# Side-chain swaps in a minibinder against a FeoA-like protein

The target was a bacterial ferrous iron transporter FeoA-like domain-containing protein, possibly a single domain of it. Its binding site combined an exposed strand edge, a hydrophobic patch and a cluster of charged side chains.

Target sequence: MSNKVLSSLNVGQLAVISQINASNQKKIKLLGLGINTGASISILRNRSGDMVIAMGNARISLGKTLATLIEVKEL

Starting minibinder, 77 residues: SLGKSEAELRRLSEAMASSFFDDYGVVAYESRSHMRRILRRYSRRWARREGLSLSRAVRDAIVEFFLEDFVPPEDDD

Co-folded model of the target and the binder:
């Protein structure tokens, strides 16, 4: 039933974004970077929830507050 | 000389990182050098906003700790 939280994933794991539980302002910012439901990502770094993810050729630094609001389906 | 211990510099780096993620939430970058430039500029604004009297050398050290903690090494390992 429930998905995993993005911040719980480890380096090297692949996932697809399933739900974003952030404010509309943050959703719009994420969308502008290509981060939306259905987007494929991989984990490059996770330091106590502060993360770097890869999405295609892009690298995205993501704070833990926002990372805990993103649900993913691990592949 | 920096005039601060490594522990103090790491504490300041963590404080700046918390502020950075609060301000931006999410940032795209192309390379470690690109992120360093972003963080060097931010460190000046952050220190000023916090009322902190930090030399350039101290701010640069704080940025290097941030990069060590949050930015992976070069892509082609």
């Amino acid at each position: 039933m429930s998905n995993k939280v993005l911040s719980s994933l480890n380096v090297g794991q692949l996932a697809v974004i399933s739900q974003i539980n952030a404010s509309n302002q943050k959703k719009i910012k994420l969308l502008g970077l290509g981060i939306n439901t259905g987007a494929s990502i991989s984990i490059l770094r996770n330091r106590s929830g502060d993360m770097v993810i890869a999405m295609g050729n892009a690298r995205i630094s993501l704070g833990k507050t926002l990372a805990t609001l993103i649900e993913v389906k691990e592949l | 000389s920096l005039g601060k211990s490594e522990a103090e510099l790491r504490r300041l780096s963590e404080a700046m990182a918390s502020s950075f993620f609060d301000d931006y939430g999410v940032v795209a970058y192309e390379s470690r050098s690109h992120m360093r430039r972003i963080l060097r500029r931010y460190s000046r604004r952050w220190a000023r906003r916090e009322g902190l009297s930090l030399s350039r050398a101290v701010r640069d050290a704080i940025v290097e700790f941030f990069l060590e903690d949050f930015v992976p090494p070069e892509d082609d390992d």

In the starting design, binder Val27 and Tyr29 formed backbone hydrogen bonds with the target strand at Ser61 and Arg59. Binder Val26 lay among the target's leucines, while the binder's third helix met target Arg45, Arg47 and Asp50.

All structures and binding effects described here were predicted by computation, not measured in a laboratory. Each candidate was built from and compared with the template, meaning the best design up to that point.

## Candidate 1: V26E

V26E rendered the binder less potent in the prediction. The valine, on the binder's strand, had nestled against target Lys29, Leu30, Leu33, Leu62 and Leu66. With glutamate, no reliable bound structure emerged, plausibly because burying a charge among leucines is costly.

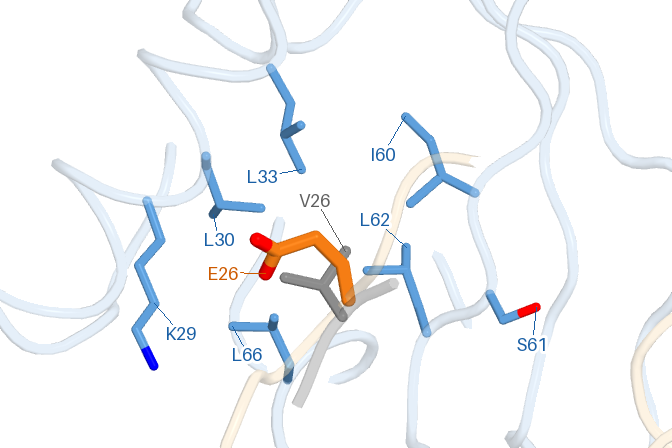
V26E, with the old side chain in gray, the new one in orange, and target residues including Leu30, Leu33 and Leu62 in blue. Throughout, dashed lines are the polar contacts of just the one model drawn; a bond that most other predictions lack is treated as absent in the text.

## Candidate 2: Y29E, D69E, D75L

For the Y29E, D69E and D75L variant, predicted binding deteriorated. Binder Tyr29 had rested on target Val52, Arg59 and Ser61, binder Asp69 had formed a salt bridge with target Arg47, and binder Asp75 had no lasting partner. The new complex could not be modelled with confidence, and no single swap could be blamed.

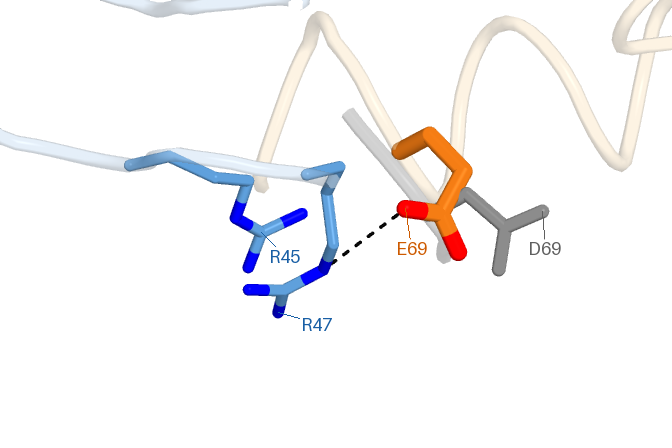
D69E beside target Arg45 and Arg47.

## Candidate 3: S18R

The reading on S18R was a large gain in predicted affinity. Serine, on the binder's first helix, had made no stable contact. The longer, positive arginine formed a salt bridge with target Asp50, which apparently outweighed the like charge of nearby target Lys64. This candidate became the template.

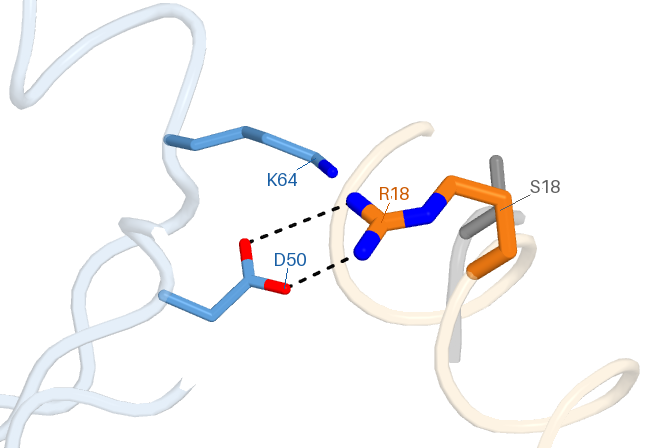
S18R with target Asp50 and Lys64.

## Candidate 4: Y29E

The computed effect of Y29E on binding was strongly detrimental. Glutamate only grazed target Ala58 and Arg59, losing the tyrosine's packing and its backbone hydrogen bond. Despite some new contacts from the first helix, binder Val26 also left target Leu30 and Leu66, suggesting that the tyrosine had helped seat the whole strand.

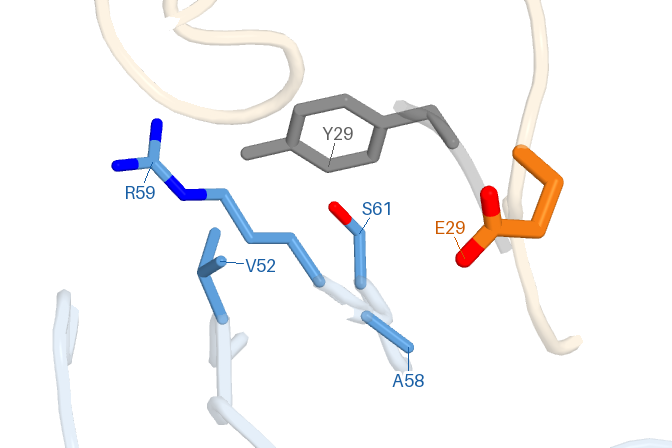
Y29E with target Val52, Ala58, Arg59 and Ser61.

## Candidate 5: R18M, F70A, E74H

Together, R18M, F70A and E74H were predicted to render the binder far less potent. Methionine gave up the salt bridge to target Asp50, alanine lost the phenylalanine's packing against target Arg47 and Asp50, and histidine, in the binder's tail, found no partner. A looser hold around Asp50 was a likely cause, although the swaps were not separated.

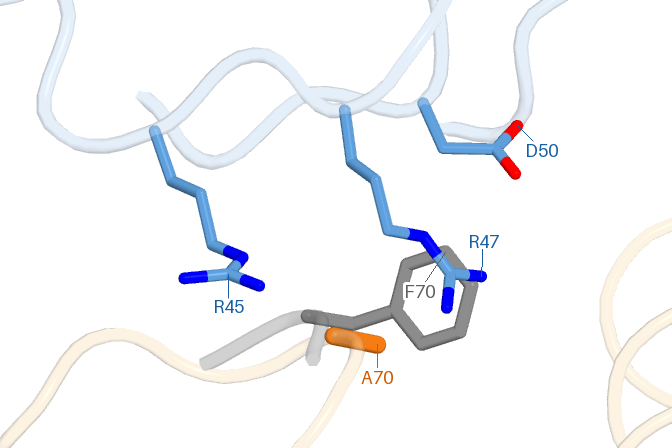
F70A near target Arg45, Arg47 and Asp50.

## Candidate 6: Y29R

For the Y29R variant, modelled binding deteriorated sharply, and the binder's placement became uncertain. Arginine removed the ring that had covered target Val52 and would have put a positive charge beside target Arg59. Since both charges had now fared badly here, lost tyrosine packing was the simpler explanation.

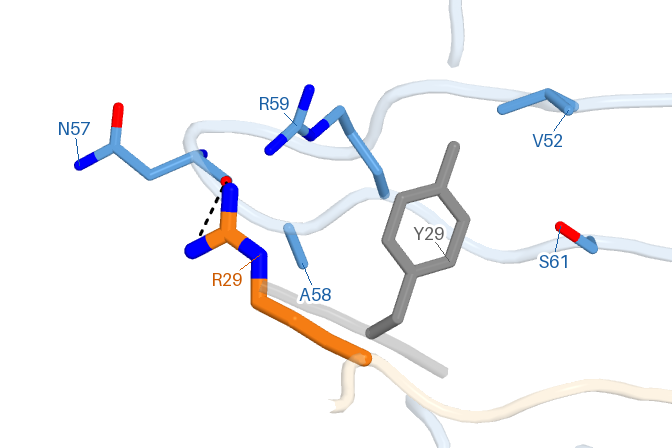
Y29R among target residues including Val52, Arg59 and Ser61.

## Candidate 7: R18V, Y24F, Y29F

The reading on R18V, Y24F and Y29F was a large loss in predicted affinity, with no dependable structure to inspect. Valine could not have kept the salt bridge to target Asp50. Each phenylalanine removed only a hydroxyl, and binder Tyr24 had bonded to target Lys29 through its backbone, but neither swap was thereby shown to be harmless.

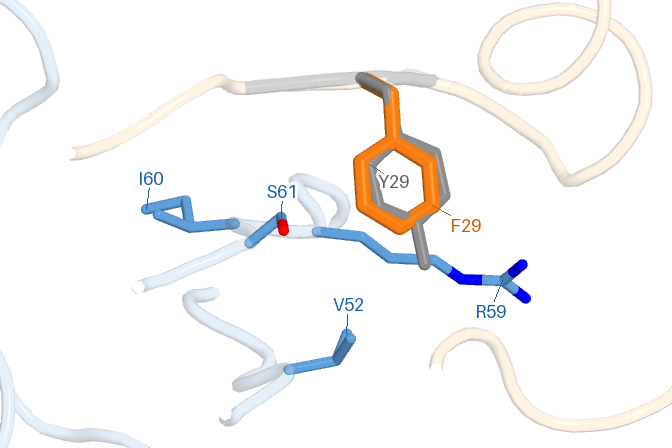
Y29F with target Val52, Arg59, Ile60 and Ser61.

## Candidate 8: F21I, V26A, E68N

The predicted effect of F21I, V26A and E68N was highly unfavorable. On the first helix, isoleucine kept contact with target Asp50 and Gly63 but lost Leu62. Alanine merely brushed the leucine patch, and asparagine lost the backbone hydrogen bond to target Arg45. Binder Phe70 gained contact with target Met51 and Val52, evidently too little to compensate.

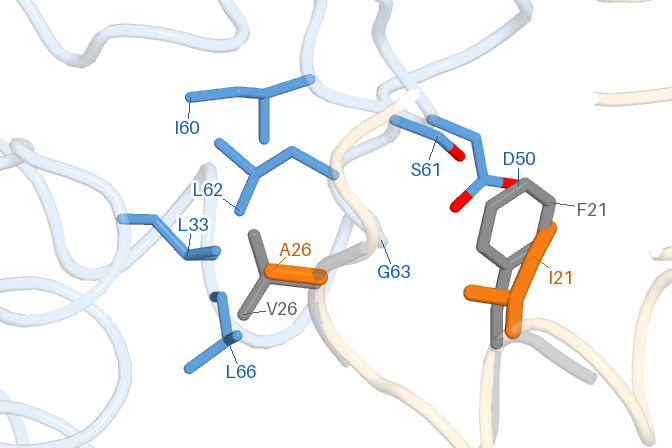
V26A and F21I with target residues including Leu33, Asp50, Leu62 and Gly63.

## Candidate 9: A28P

A28P rendered the binder less potent in the model. Alanine, on the binder's strand, had lightly touched target Leu33, Arg59 and Ile60, whereas proline pressed against Leu33. The added contact did not explain the loss; proline's restricted backbone may have suited the strand poorly.

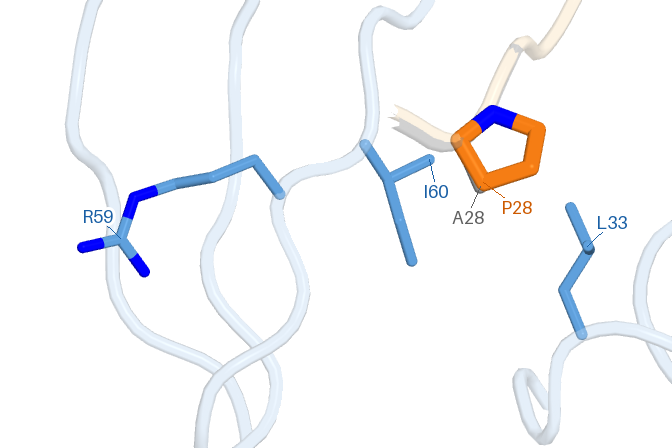
A28P beside target Leu33, Arg59 and Ile60.

## Candidate 10: F21D, Y29F, F70D

For the F21D, Y29F and F70D variant, predicted binding fell steeply, and no trustworthy complex was obtained. Binder Phe21 and Phe70 had both leaned on target Asp50, so aspartates probably replaced packing with repulsion. The role of the missing hydroxyl at binder position 29 again remained unresolved.

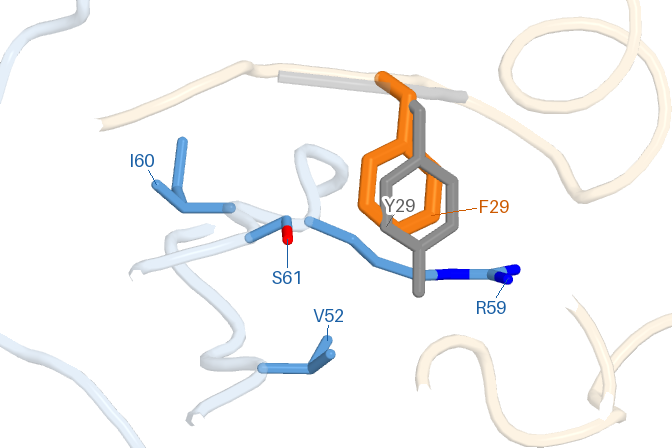
Y29F alongside target Val52, Arg59, Ile60 and Ser61.

## Candidate 11: R18D, V26A, A28P

R18D, V26A and A28P together read as a loss in predicted affinity. Aspartate forfeited the salt bridge to target Asp50, alanine scarcely reached the leucine patch, and proline again met target Leu33. The contacts did not reveal why this decline was milder than in other candidates that had replaced binder Arg18.

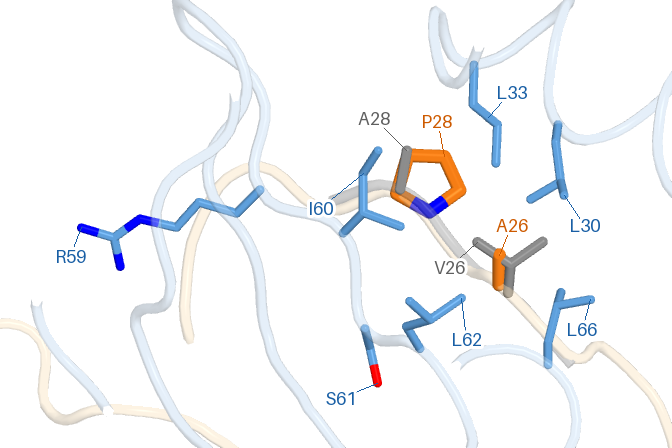
V26A and A28P with target residues including Leu30, Leu33, Ile60 and Leu62.

## Candidate 12: G25W, V26K, F70R

The modelled effect of G25W, V26K and F70R was strongly detrimental. Tryptophan lay against target Lys26, Lys29 and Leu30, but the glycine's backbone hydrogen bond to target Gly63 disappeared, as did the bond from binder Tyr24 to target Lys29. The new lysine sat among target Leu33, Ile35, Ile60 and Leu62, probably a poor environment for a charge. Arginine bridged to target Asp50 but also approached the positive Arg47.

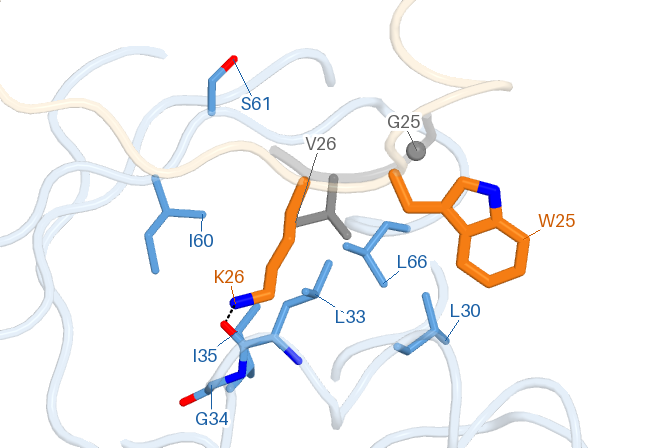
V26K and G25W with target residues including Leu30, Leu33, Ile35 and Ile60.

## Candidate 13: A28D

A28D was predicted to render the binder much less potent. Aspartate lay against target Leu33, which alanine had only skimmed. A carboxylate beside a hydrophobic side chain was probably costly, and aspartate, like proline, is generally a poor strand former.

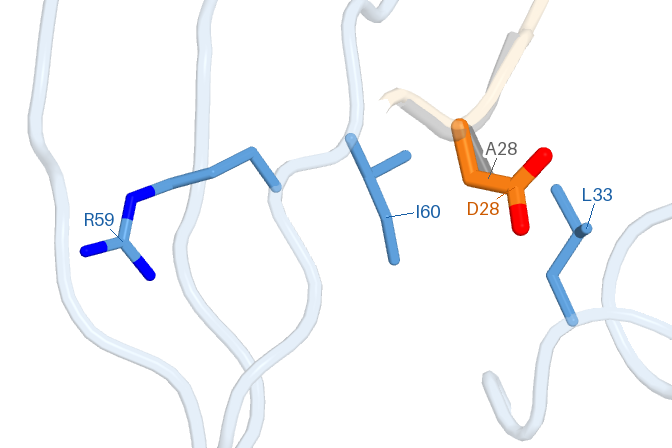
A28D beside target Leu33, Arg59 and Ile60.

## Candidate 14: Y29S

For the Y29S variant, computed binding deteriorated greatly, leaving no well-defined complex. Serine retained a hydroxyl but was presumably too short to span target Val52, Arg59 and Ser61. This loss with an uncharged residue strengthened the case for the aromatic ring.

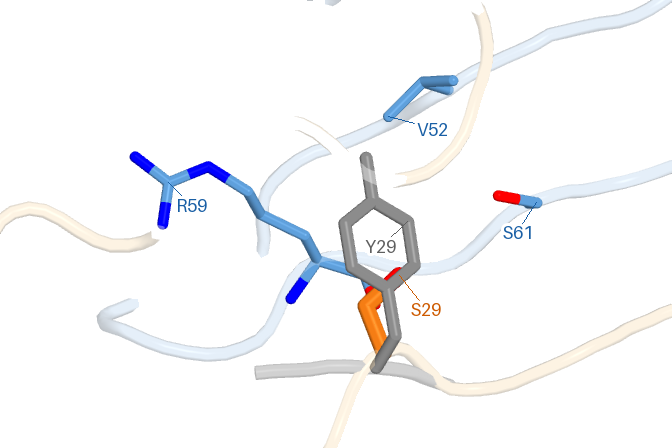
Y29S with target Val52, Arg59 and Ser61.

## Candidate 15: V26I, P72Y, E74D

The reading on V26I, P72Y and E74D was a large drop in expected affinity. Isoleucine kept the valine's contacts and added target Ile60. In the binder's tail, tyrosine held target Leu44 and Val52 but lost Arg45, and aspartate had no steady partner. Binder Phe21 left target Asp50 and binder Tyr29 left target Val52, while both gained interactions with target Ser61. The added bulk may have shifted the interface.

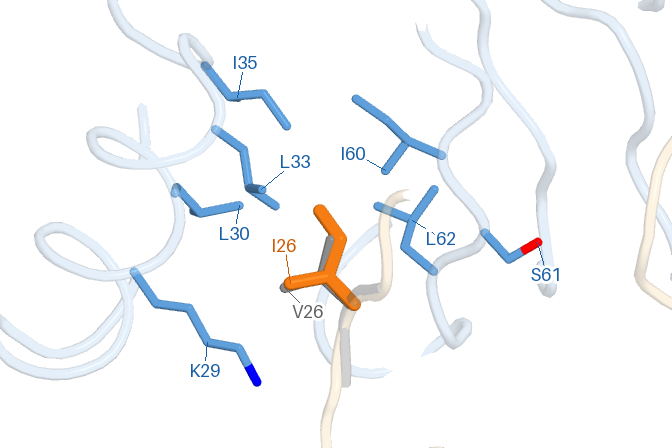
V26I among target residues including Leu30, Leu33, Ile60 and Leu62.

## Candidate 16: A28P, F70K, E74D

The predicted effect of A28P, F70K and E74D was strongly favorable. Lysine, on the third helix, stayed against target Asp50 and added a salt bridge to it, while leaving target Arg47. Proline met target Leu33, and aspartate lost the glutamate's faint touch on target Arg59. The gain came although binder Gly25 lost its bond to target Gly63, binder Asp69 lost its bridge to target Arg47, and binder Glu14 neared the like-charged Asp50.

The new salt bridge was a plausible contributor, especially as A28P alone had been unfavorable, but no candidate isolated F70K. All three swaps passed into the template.

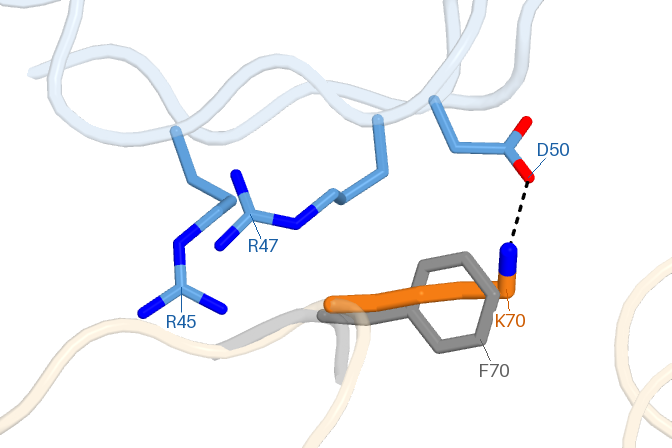
F70K with target Arg45, Arg47 and Asp50.

## Candidate 17: R18K, Y24W, V71D

R18K, Y24W and V71D rendered the binder far less potent in the prediction. Lysine, though positive, did not maintain the arginine's bridge to target Asp50. Tryptophan preserved the backbone bond to target Lys29. Aspartate formed a salt bridge with target Arg45, but binder Glu68 and Asp69 lost their backbone bonds to that residue, possibly a poor exchange.

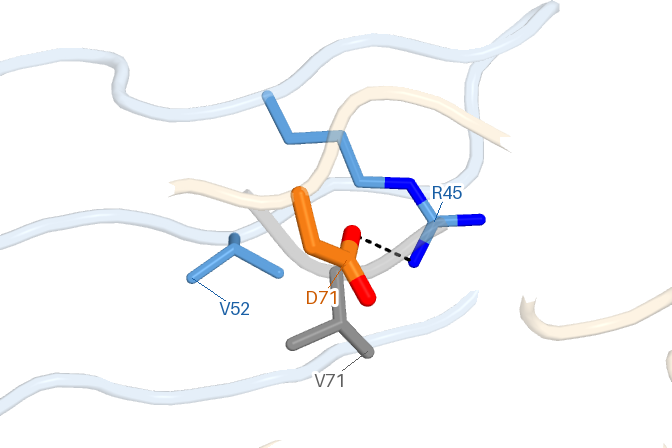
V71D beside target Arg45 and Val52.

## The final design and what the target favored

Candidate 16 was the best overall, with predicted binding far stronger than that of the starting design. It carried S18R, A28P, F70K and E74D.

Final sequence: SLGKSEAELRRLSEAMARSFFDDYGVVPYESRSHMRRILRRYSRRWARREGLSLSRAVRDAIVEFFLEDKVPPDDDD

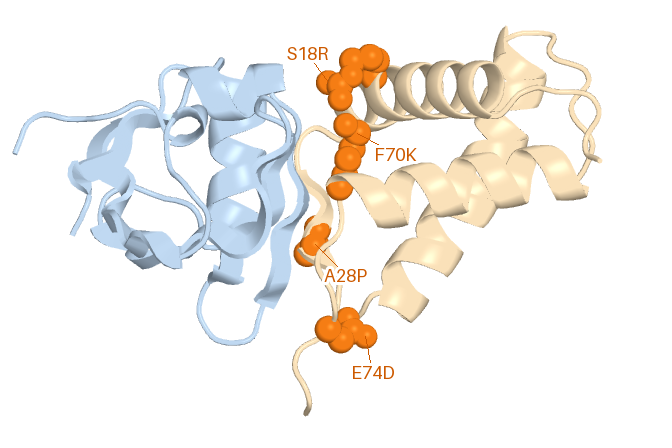
The final complex, with the target in pale blue, the binder in pale orange, and side chains that differ from the start as orange spheres.

The predictions favored a binder strand paired with target Arg59 and Ser61, carrying valine at position 26 for the leucine patch and tyrosine at position 29 over target Val52. Charged or small replacements for that tyrosine fared badly, as did acidic residues at binder positions 26 and 28. Proline at position 28 was unfavorable alone and was retained only as part of a combination.

Around target Asp50, the predictions favored binder Phe21 for packing, together with long, positive side chains. Binder Arg18 had the clearest support, while the case for Lys70 rested on a combined change. Candidates with aspartate at any of these positions lost ground. Backbone bonds from binder Glu68 and Asp69 to target Arg45, packing by binder Pro72, and a salt bridge from binder Asp75 to target Arg59 extended the interface. Overall, the predictions favored keeping charge out of the leucine patch, directing positive charge toward target Asp50, and avoiding added bulk that disturbed the existing contacts.